# Side-chain substitutions in a minibinder against a UPF0223 protein

The starting design is an 86-residue minibinder that lays its first two helices against UPF0223 protein B1NLA3E_05775 from Bacillales. Every structure and binding outcome described here is computed rather than measured.

Target sequence: MEYQYPIEIDWSTNEIVDVIKFFECVEKGYEKGIDREELMKAYRRFKEIVPGKAQEKKICAEFEETSGFSPYLTVKAGKESNGLKIIKMKKR

Starting design: SENRELAAVLRFAARRFLRTEDPEERRRVLDLGRDVISRMDSEEDEEYVREILEGMSPDEREQFLRAFRPFFPRRFHRLFRAFLAQ

Co-folded model of the target and the binder:
């Protein structure tokens, strides 16, 4: 399946890498599962790079449109887990 | 290791370079690609670069290599020669 990560050319190389790492956590959540702490650490870093809610929604919607994976639902699952170590998302 | 992420950045830079009509954007993605390539320091990166080239047409490969080949270490020379011969 071919898709690109939503990347802004104004980000530094390190910032782009860190945004990709967050989306990789989302992908892992839908495939084999993702460590909750790893996911939430990547999300916190993503929010440092993309602090505005409008831009976050836009970038995450672009990713979901091309990949079929929801960053929003994945992060929500991570926030709402009650001691689960692994977040596993179900795809329809 | 960040090899997979660096490859994804290079793929993005390559695709944008090949498709943009904005000279400033072309220069920015060329600079991004230079920075990413400078961080590619392992043999695993050769396989990622091979995959990127495999996703291009012959014309796209020529344009890509004309712009980005100078940034690559010489160990990639054999790989690039193989694709230019096709």
């Amino acid at each position: 399946m071919e898709y690109q990560y939503p990347i802004e050319i104004d980000w530094s190389t390190n910032e782009i890498v860190d945004v990709i790492k967050f989306f990789e956590c989302v992908e892992k959540g839908y495939e084999k599962g993702i460590d909750r702490e790893e996911l939430m650490k990547a999300y916190r870093r993503f929010k440092e790079i993309v602090p505005g809610k409008a831009q976050e929604k836009k970038i995450c919607a672009e990713f979901e449109e091309t990949s079929g994976f929801s960053p929003y639902l994945t992060v929500k699952a991570g926030k709402e887990s009650n001691g689960l170590k692994i977040i596993k998302m179900k795809k329809r | 290791s960040e090899n997979r992420e660096l490859a994804a950045v290079l793929r993005f830079a390559a695709r944008r370079f090949l498709r943009t009509e904005d000279p400033e954007e072309r220069r920015r993605v060329l600079d991004l690609g230079r920075d990413v390539i400078s961080r590619m320091d392992s043999e695993e990166d050769e396989e990622y670069v091979r995959e990127i080239l495999e996703g291009m047409s012959p014309d796209e490969r020529e344009q890509f290599l004309r712009a980005f080949r100078p940034f690559f270490p010489r160990r990639f020379h054999r790989l690039f020669r193989a694709f230019l011969a096709q």

Binder residues A8, V9 and F12 in helix 1, with L32 in helix 2, cover a largely hydrophobic target surface that includes Y5, I7, I9 and I16. Polar contacts surround this patch. The binder's E2, R4 and R28 form salt bridges, while its D35 and R39 hydrogen-bond to target T13 and N14, respectively.

Each mutant is built from and compared with the reference, the best design so far. Residues belong to the binder unless identified as the target's.

## 1. F12S/R39Q

F12S/R39Q greatly reduces predicted binding. In helix 1, serine cannot reproduce the packing of F12 against target I7 and I9, and in helix 2, glutamine loses the hydrogen bond to target N14. New contacts from R16 to target I9 and the backbone of target I7 apparently do not compensate.

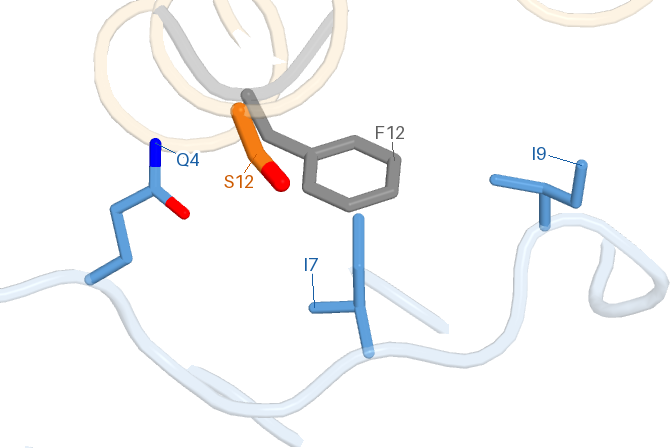
F12S beside target Q4, I7 and I9, with the old side chain gray, the new one orange and target residues blue. Here and below, any dashes link polar atoms that lie close in one sampled model; the description keeps to bonds found in a majority of the models.

## 2. E2R/V9A/R39Q

Predicted binding is essentially unchanged by E2R/V9A/R39Q, so the reference stays. Loop residue 2 trades its salt bridge with target K21 for a hydrogen bond to target N14, while A9 and Q39 only graze the target. R39Q is tolerated here, which suggests that F12S was the main liability in the first mutant.

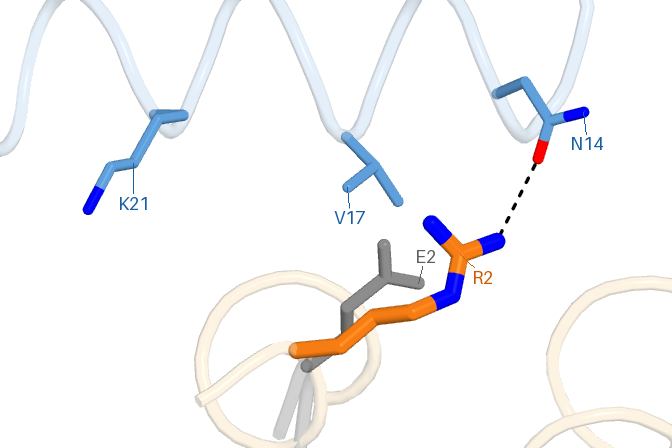
E2R with target N14, V17 and K21.

## 3. A7L/V9A/D35L

The calculation strongly disfavors A7L/V9A/D35L. Originally A7 has no stable target contact, V9 rests on target I16 and D35 hydrogen-bonds to target T13. The mutant cannot be placed reliably. A leucine side chain could not keep that hydrogen bond, but this is only one possible cause.

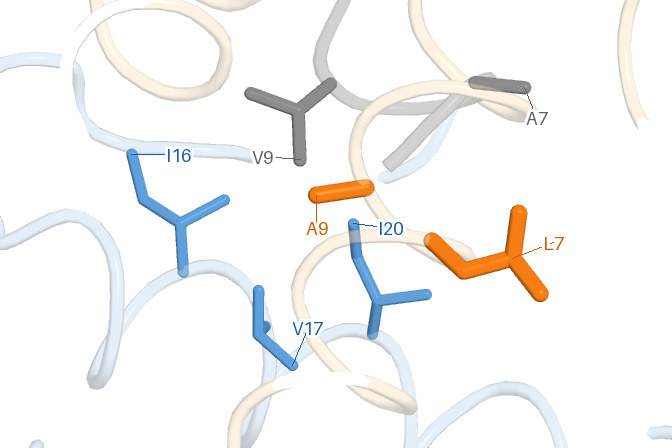
V9A and A7L with target I16, V17 and I20.

## 4. R4M/L6N

R4M/L6N, in helix 1, is predicted to bind far worse. Neutral methionine gives up the arginine's hydrogen bond to target Y5 and its salt bridges with target E24 and E27. The bridge from E2 to target K21 also disappears. Position 6 only brushes target V17 either way, so the lost polar network is the likelier explanation.

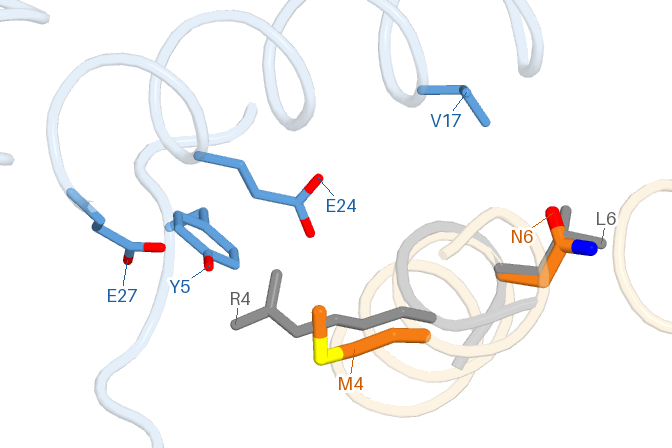
R4M and L6N with target Y5, V17, E24 and E27.

## 5. R28H/D35T/R39Y

Predicted affinity is much lower for R28H/D35T/R39Y. These substitutions replace the helix 2 partners of target D10, T13 and N14 all at once, plausibly stripping that helix of its polar anchors. No dependable binding geometry emerges, and the individual effects cannot be separated.

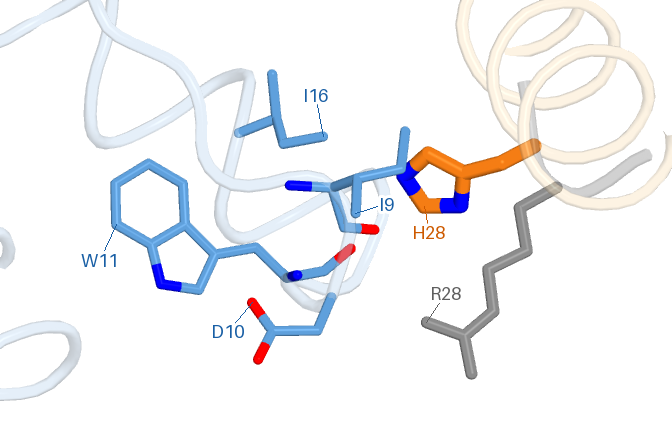
R28H with target I9, D10, W11 and I16.

## 6. V9G/D35V

V9G/D35V is far inferior by the score. Its position on the target is uncertain, so any explanation rests on general chemistry. Glycine removes the side chain that met target I16 and tends to destabilize helices, while valine lacks the carboxylate that hydrogen-bonded to target T13.

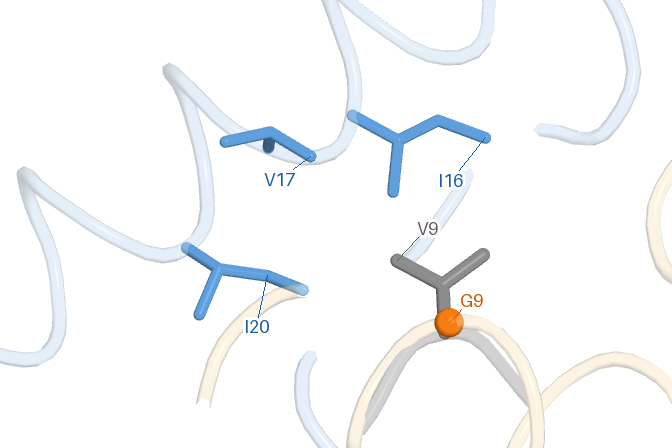
V9G, with the mutant laid onto the reference pose, beside target I16, V17 and I20.

## 7. F12V/R28G

With F12V/R28G, predicted binding is reduced. Valine meets target Q4 and I7 but no longer reaches target I9. Glycine forfeits both the arginine's packing on target I9 and its salt bridge with target D10. E25 also leaves target I9, so uncovering this hydrophobic loop residue may account for the decline.

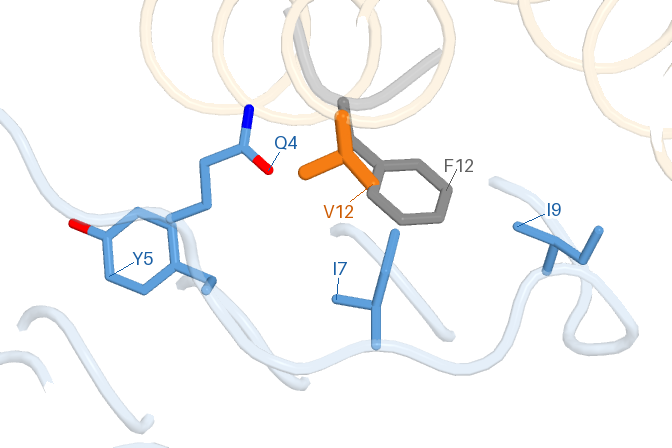
F12V with target Q4, Y5, I7 and I9.

## 8. R39S

R39S alone lowers predicted affinity sharply. Arginine lay against target T13 and hydrogen-bonded to target N14, whereas serine appears too short to hold either. The effect extends to helix 1, where R4 loses its links to target Y5 and E27 and its packing on target E24. Position 39 may therefore help seat the whole binder.

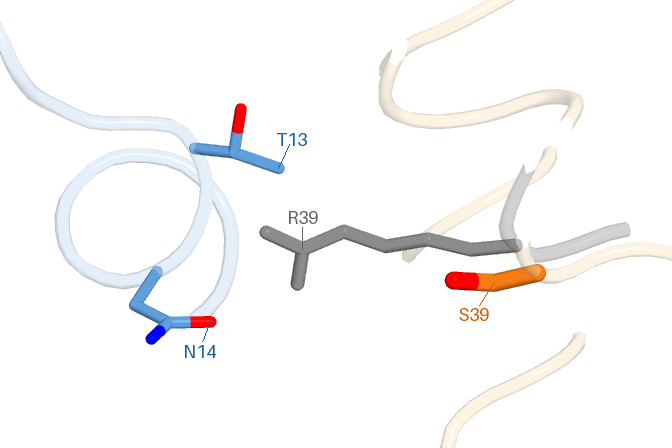
R39S with target T13 and N14.

## 9. E2I

E2I leaves predicted binding about the same and is not retained. Isoleucine abandons the glutamate's contacts with target V17 and K21, and R39 stops packing on target T13, while L6 settles against target V17. The salt bridge to target K21 seems dispensable, as exposed ion pairs often are.

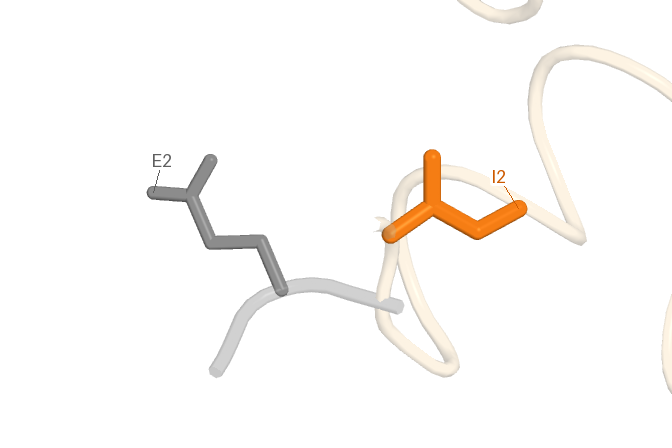
E2I, with the old binder laid onto the new pose and no target residue near enough to draw.

## 10. R4Y/R39Y

R4Y/R39Y is disfavored by the calculation. Y4 preserves the hydrogen bond to target Y5 and lies against target Y5 and E24, but an uncharged ring cannot form the arginine's salt bridges. Y39 finds no lasting partner. Aromatic bulk thus appears a poor replacement for this pair of arginines.

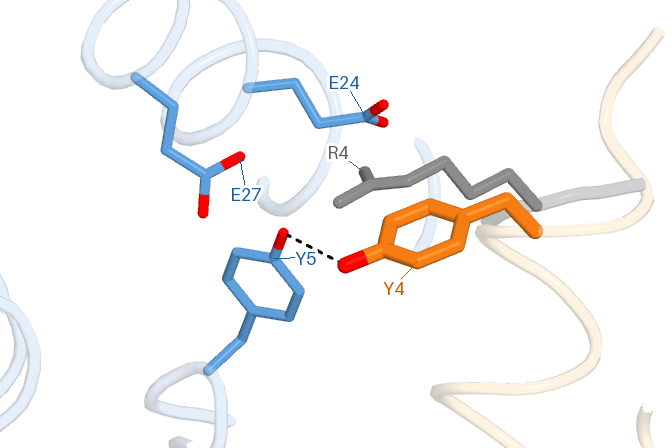
R4Y with target Y5, E24 and E27.

## 11. E2R/R16Q/D35E

E2R/R16Q/D35E is predicted to bind much worse. The model offers no trustworthy pose. E2R was tolerated earlier and R16 only skimmed target I9, so suspicion falls on D35E. Even with the charge conserved, an extra methylene might misalign the hydrogen bond to target T13.

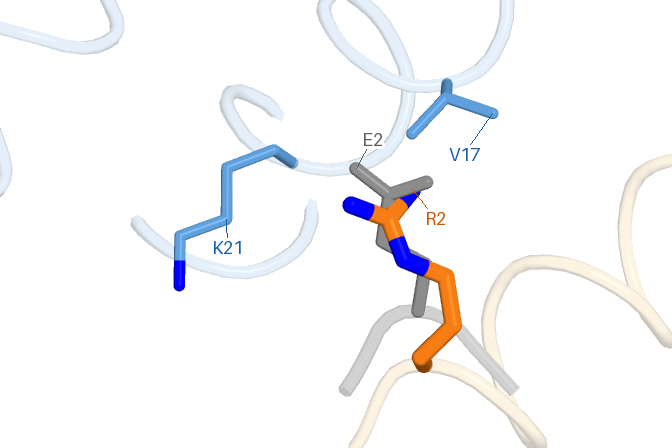
E2R with target V17 and K21.

## 12. V9A/V36T

V9A/V36T improves predicted binding and becomes the reference. In helix 1, alanine replaces the valine's packing on target I16 with light contact to target I16 and I20. In helix 2, threonine brings a hydroxyl near target T13 but, like valine, scarcely meets it. These contacts do not explain the gain.

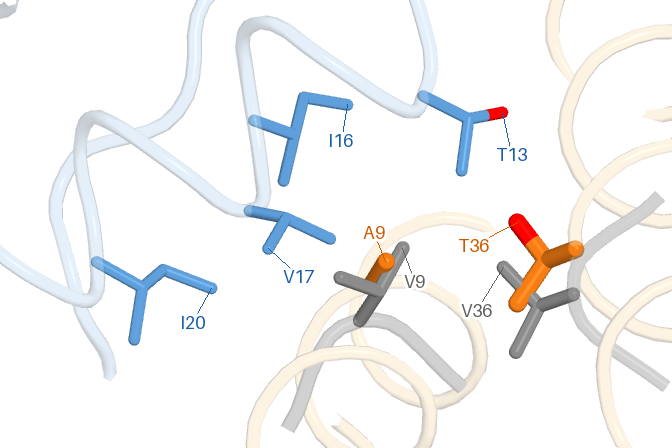
V9A and V36T with target T13, I16, V17 and I20.

## 13. A8I

Predicted affinity is higher with A8I, which is carried forward. Alanine made only glancing contact with target Y5, I7 and I20. Isoleucine extends from helix 1 to pack against target Y5 and I20, probably filling spare hydrophobic space. T36 also gains a hydrogen bond to target T13, so part of the benefit may be indirect.

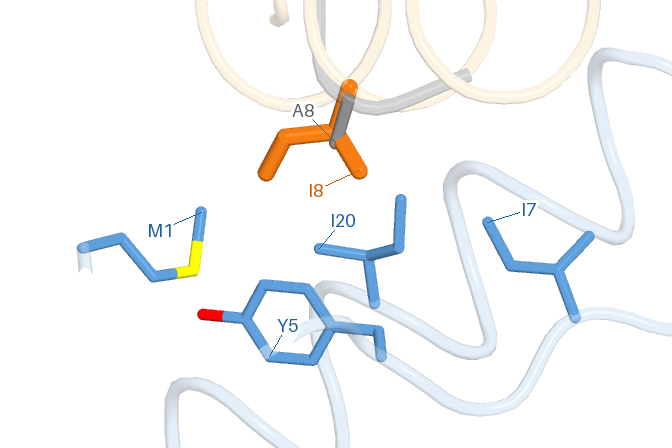
A8I with target M1, Y5, I7 and I20.

## 14. I8F/L32Y

The calculation heavily disfavors I8F/L32Y. Phenylalanine keeps contact with target Y5 but loses target I20. Tyrosine at 32 covers target T13 and I16 as leucine did, yet the bond from T36 to target T13 is gone. One or both rings may be too bulky for close seating.

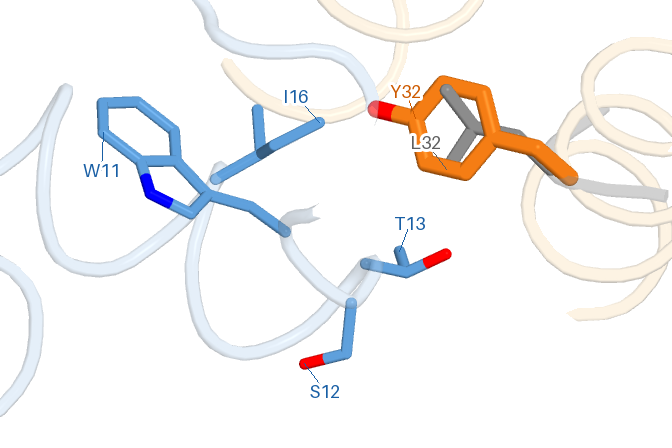
L32Y with target W11, S12, T13 and I16.

## 15. I8V/F12M

Predicted binding falls steeply with I8V/F12M. Valine still meets target Y5 and I20, while methionine keeps target I7 but exchanges target I9 for Q4. As with F12S, R16 engages target I9 and the backbone of target I7. T36 loses its bond to target T13. Hydrophobicity alone seems insufficient at this pair of positions, where shape probably matters too.

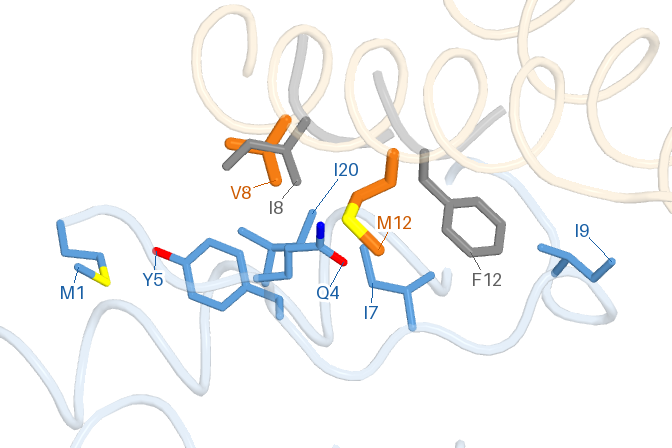
I8V and F12M with target M1, Q4, Y5, I7, I9 and I20.

## 16. R15I/E25N/R28E

R15I/E25N/R28E is inferior to the reference by the score. N25 maintains packing on target I9, but I15 largely withdraws from target Q4 and E28 from target I9. The bond between T36 and target T13 is again lost. Placing a glutamate near target D10 may add electrostatic repulsion.

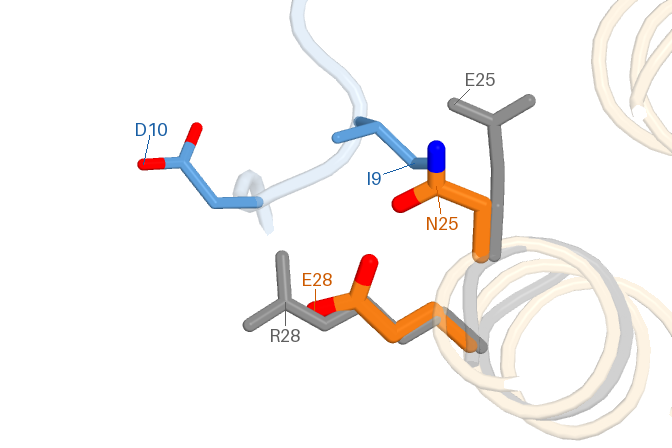
R28E and E25N with target I9 and D10.

## 17. E2R/E5Q/I8R

E2R/E5Q/I8R has far lower predicted affinity. New polar contacts are nevertheless plentiful: R2 pairs with target D18 instead of K21, Q5 replaces a like-charge approach to target E24 with a hydrogen bond, and R11 pairs with target E2. R8 keeps the isoleucine's packing partners while bonding to target Y5 and E24.

However, R4 and T36 lose their hydrogen bonds to target Y5 and T13, respectively. R8 may compete with R4 and pay a desolvation penalty in a hydrophobic site.

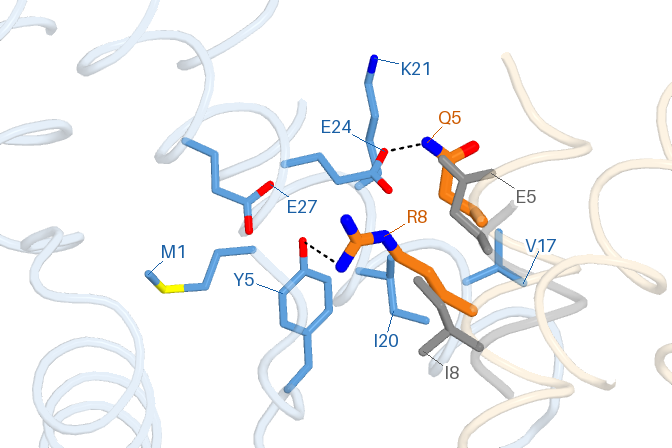
E5Q and I8R with target M1, Y5, V17, I20, K21, E24 and E27.

## 18. N3S/V29A/R39Q

N3S/V29A/R39Q is predicted to bind better and becomes the reference. Position 3 has no stable target contact before or after. Q39 keeps the hydrogen bond to target N14 but gives up packing on target T13.

With the smaller A29, helix 2 positions 25, 28 and 29 ease away from target I9. Helix 1 meanwhile gains packing: A9 on target I16, F12 on target E8 and R16 on target I9. This redistribution may underlie the gain, although no single substitution can be credited.

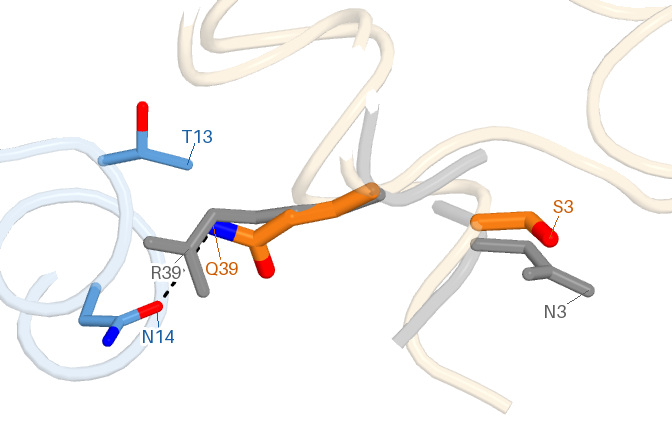
R39Q and N3S with target T13 and N14.

## The design and its interface

The best design overall carries N3S/A8I/V9A/V29A/V36T/R39Q. It is predicted to bind far better than the starting design, and its interface is modelled with confidence.

Final design: SESRELAIALRFAARRFLRTEDPEERRRALDLGRDTISQMDSEEDEEYVREILEGMSPDEREQFLRAFRPFFPRRFHRLFRAFLAQ

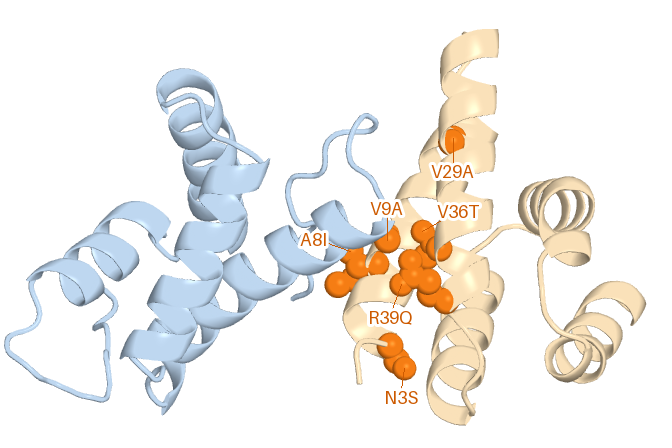
The final complex, with the target pale blue, the binder pale orange and side chains that differ from the start as orange spheres.

The predictions favor a closely fitted hydrophobic center: I8 across target Y5 and I20, the F12 ring along target I7, E8 and I9, and a small A9 with L32 over target I16. Of the retained substitutions, only A8I shows its benefit in isolation.

Around this center, they favor cationic R4 and R28 facing target E24 and D10, short hydrogen-bonding D35 and T36 at target T13, and a polar side chain at 39, glutamine or arginine, long enough to reach target N14. Position 2 is comparatively permissive.

They argue against serine at 39 and, on the evidence of combined substitutions, against replacing R4, F12 or R28, or putting a ring or a charge at position 8. D35 merits particular caution, since every mutant that alters it lacks a reliable pose. Additional salt bridges appear less valuable on this target than preserving the hydrophobic fit and the hydrogen bonds to its T13.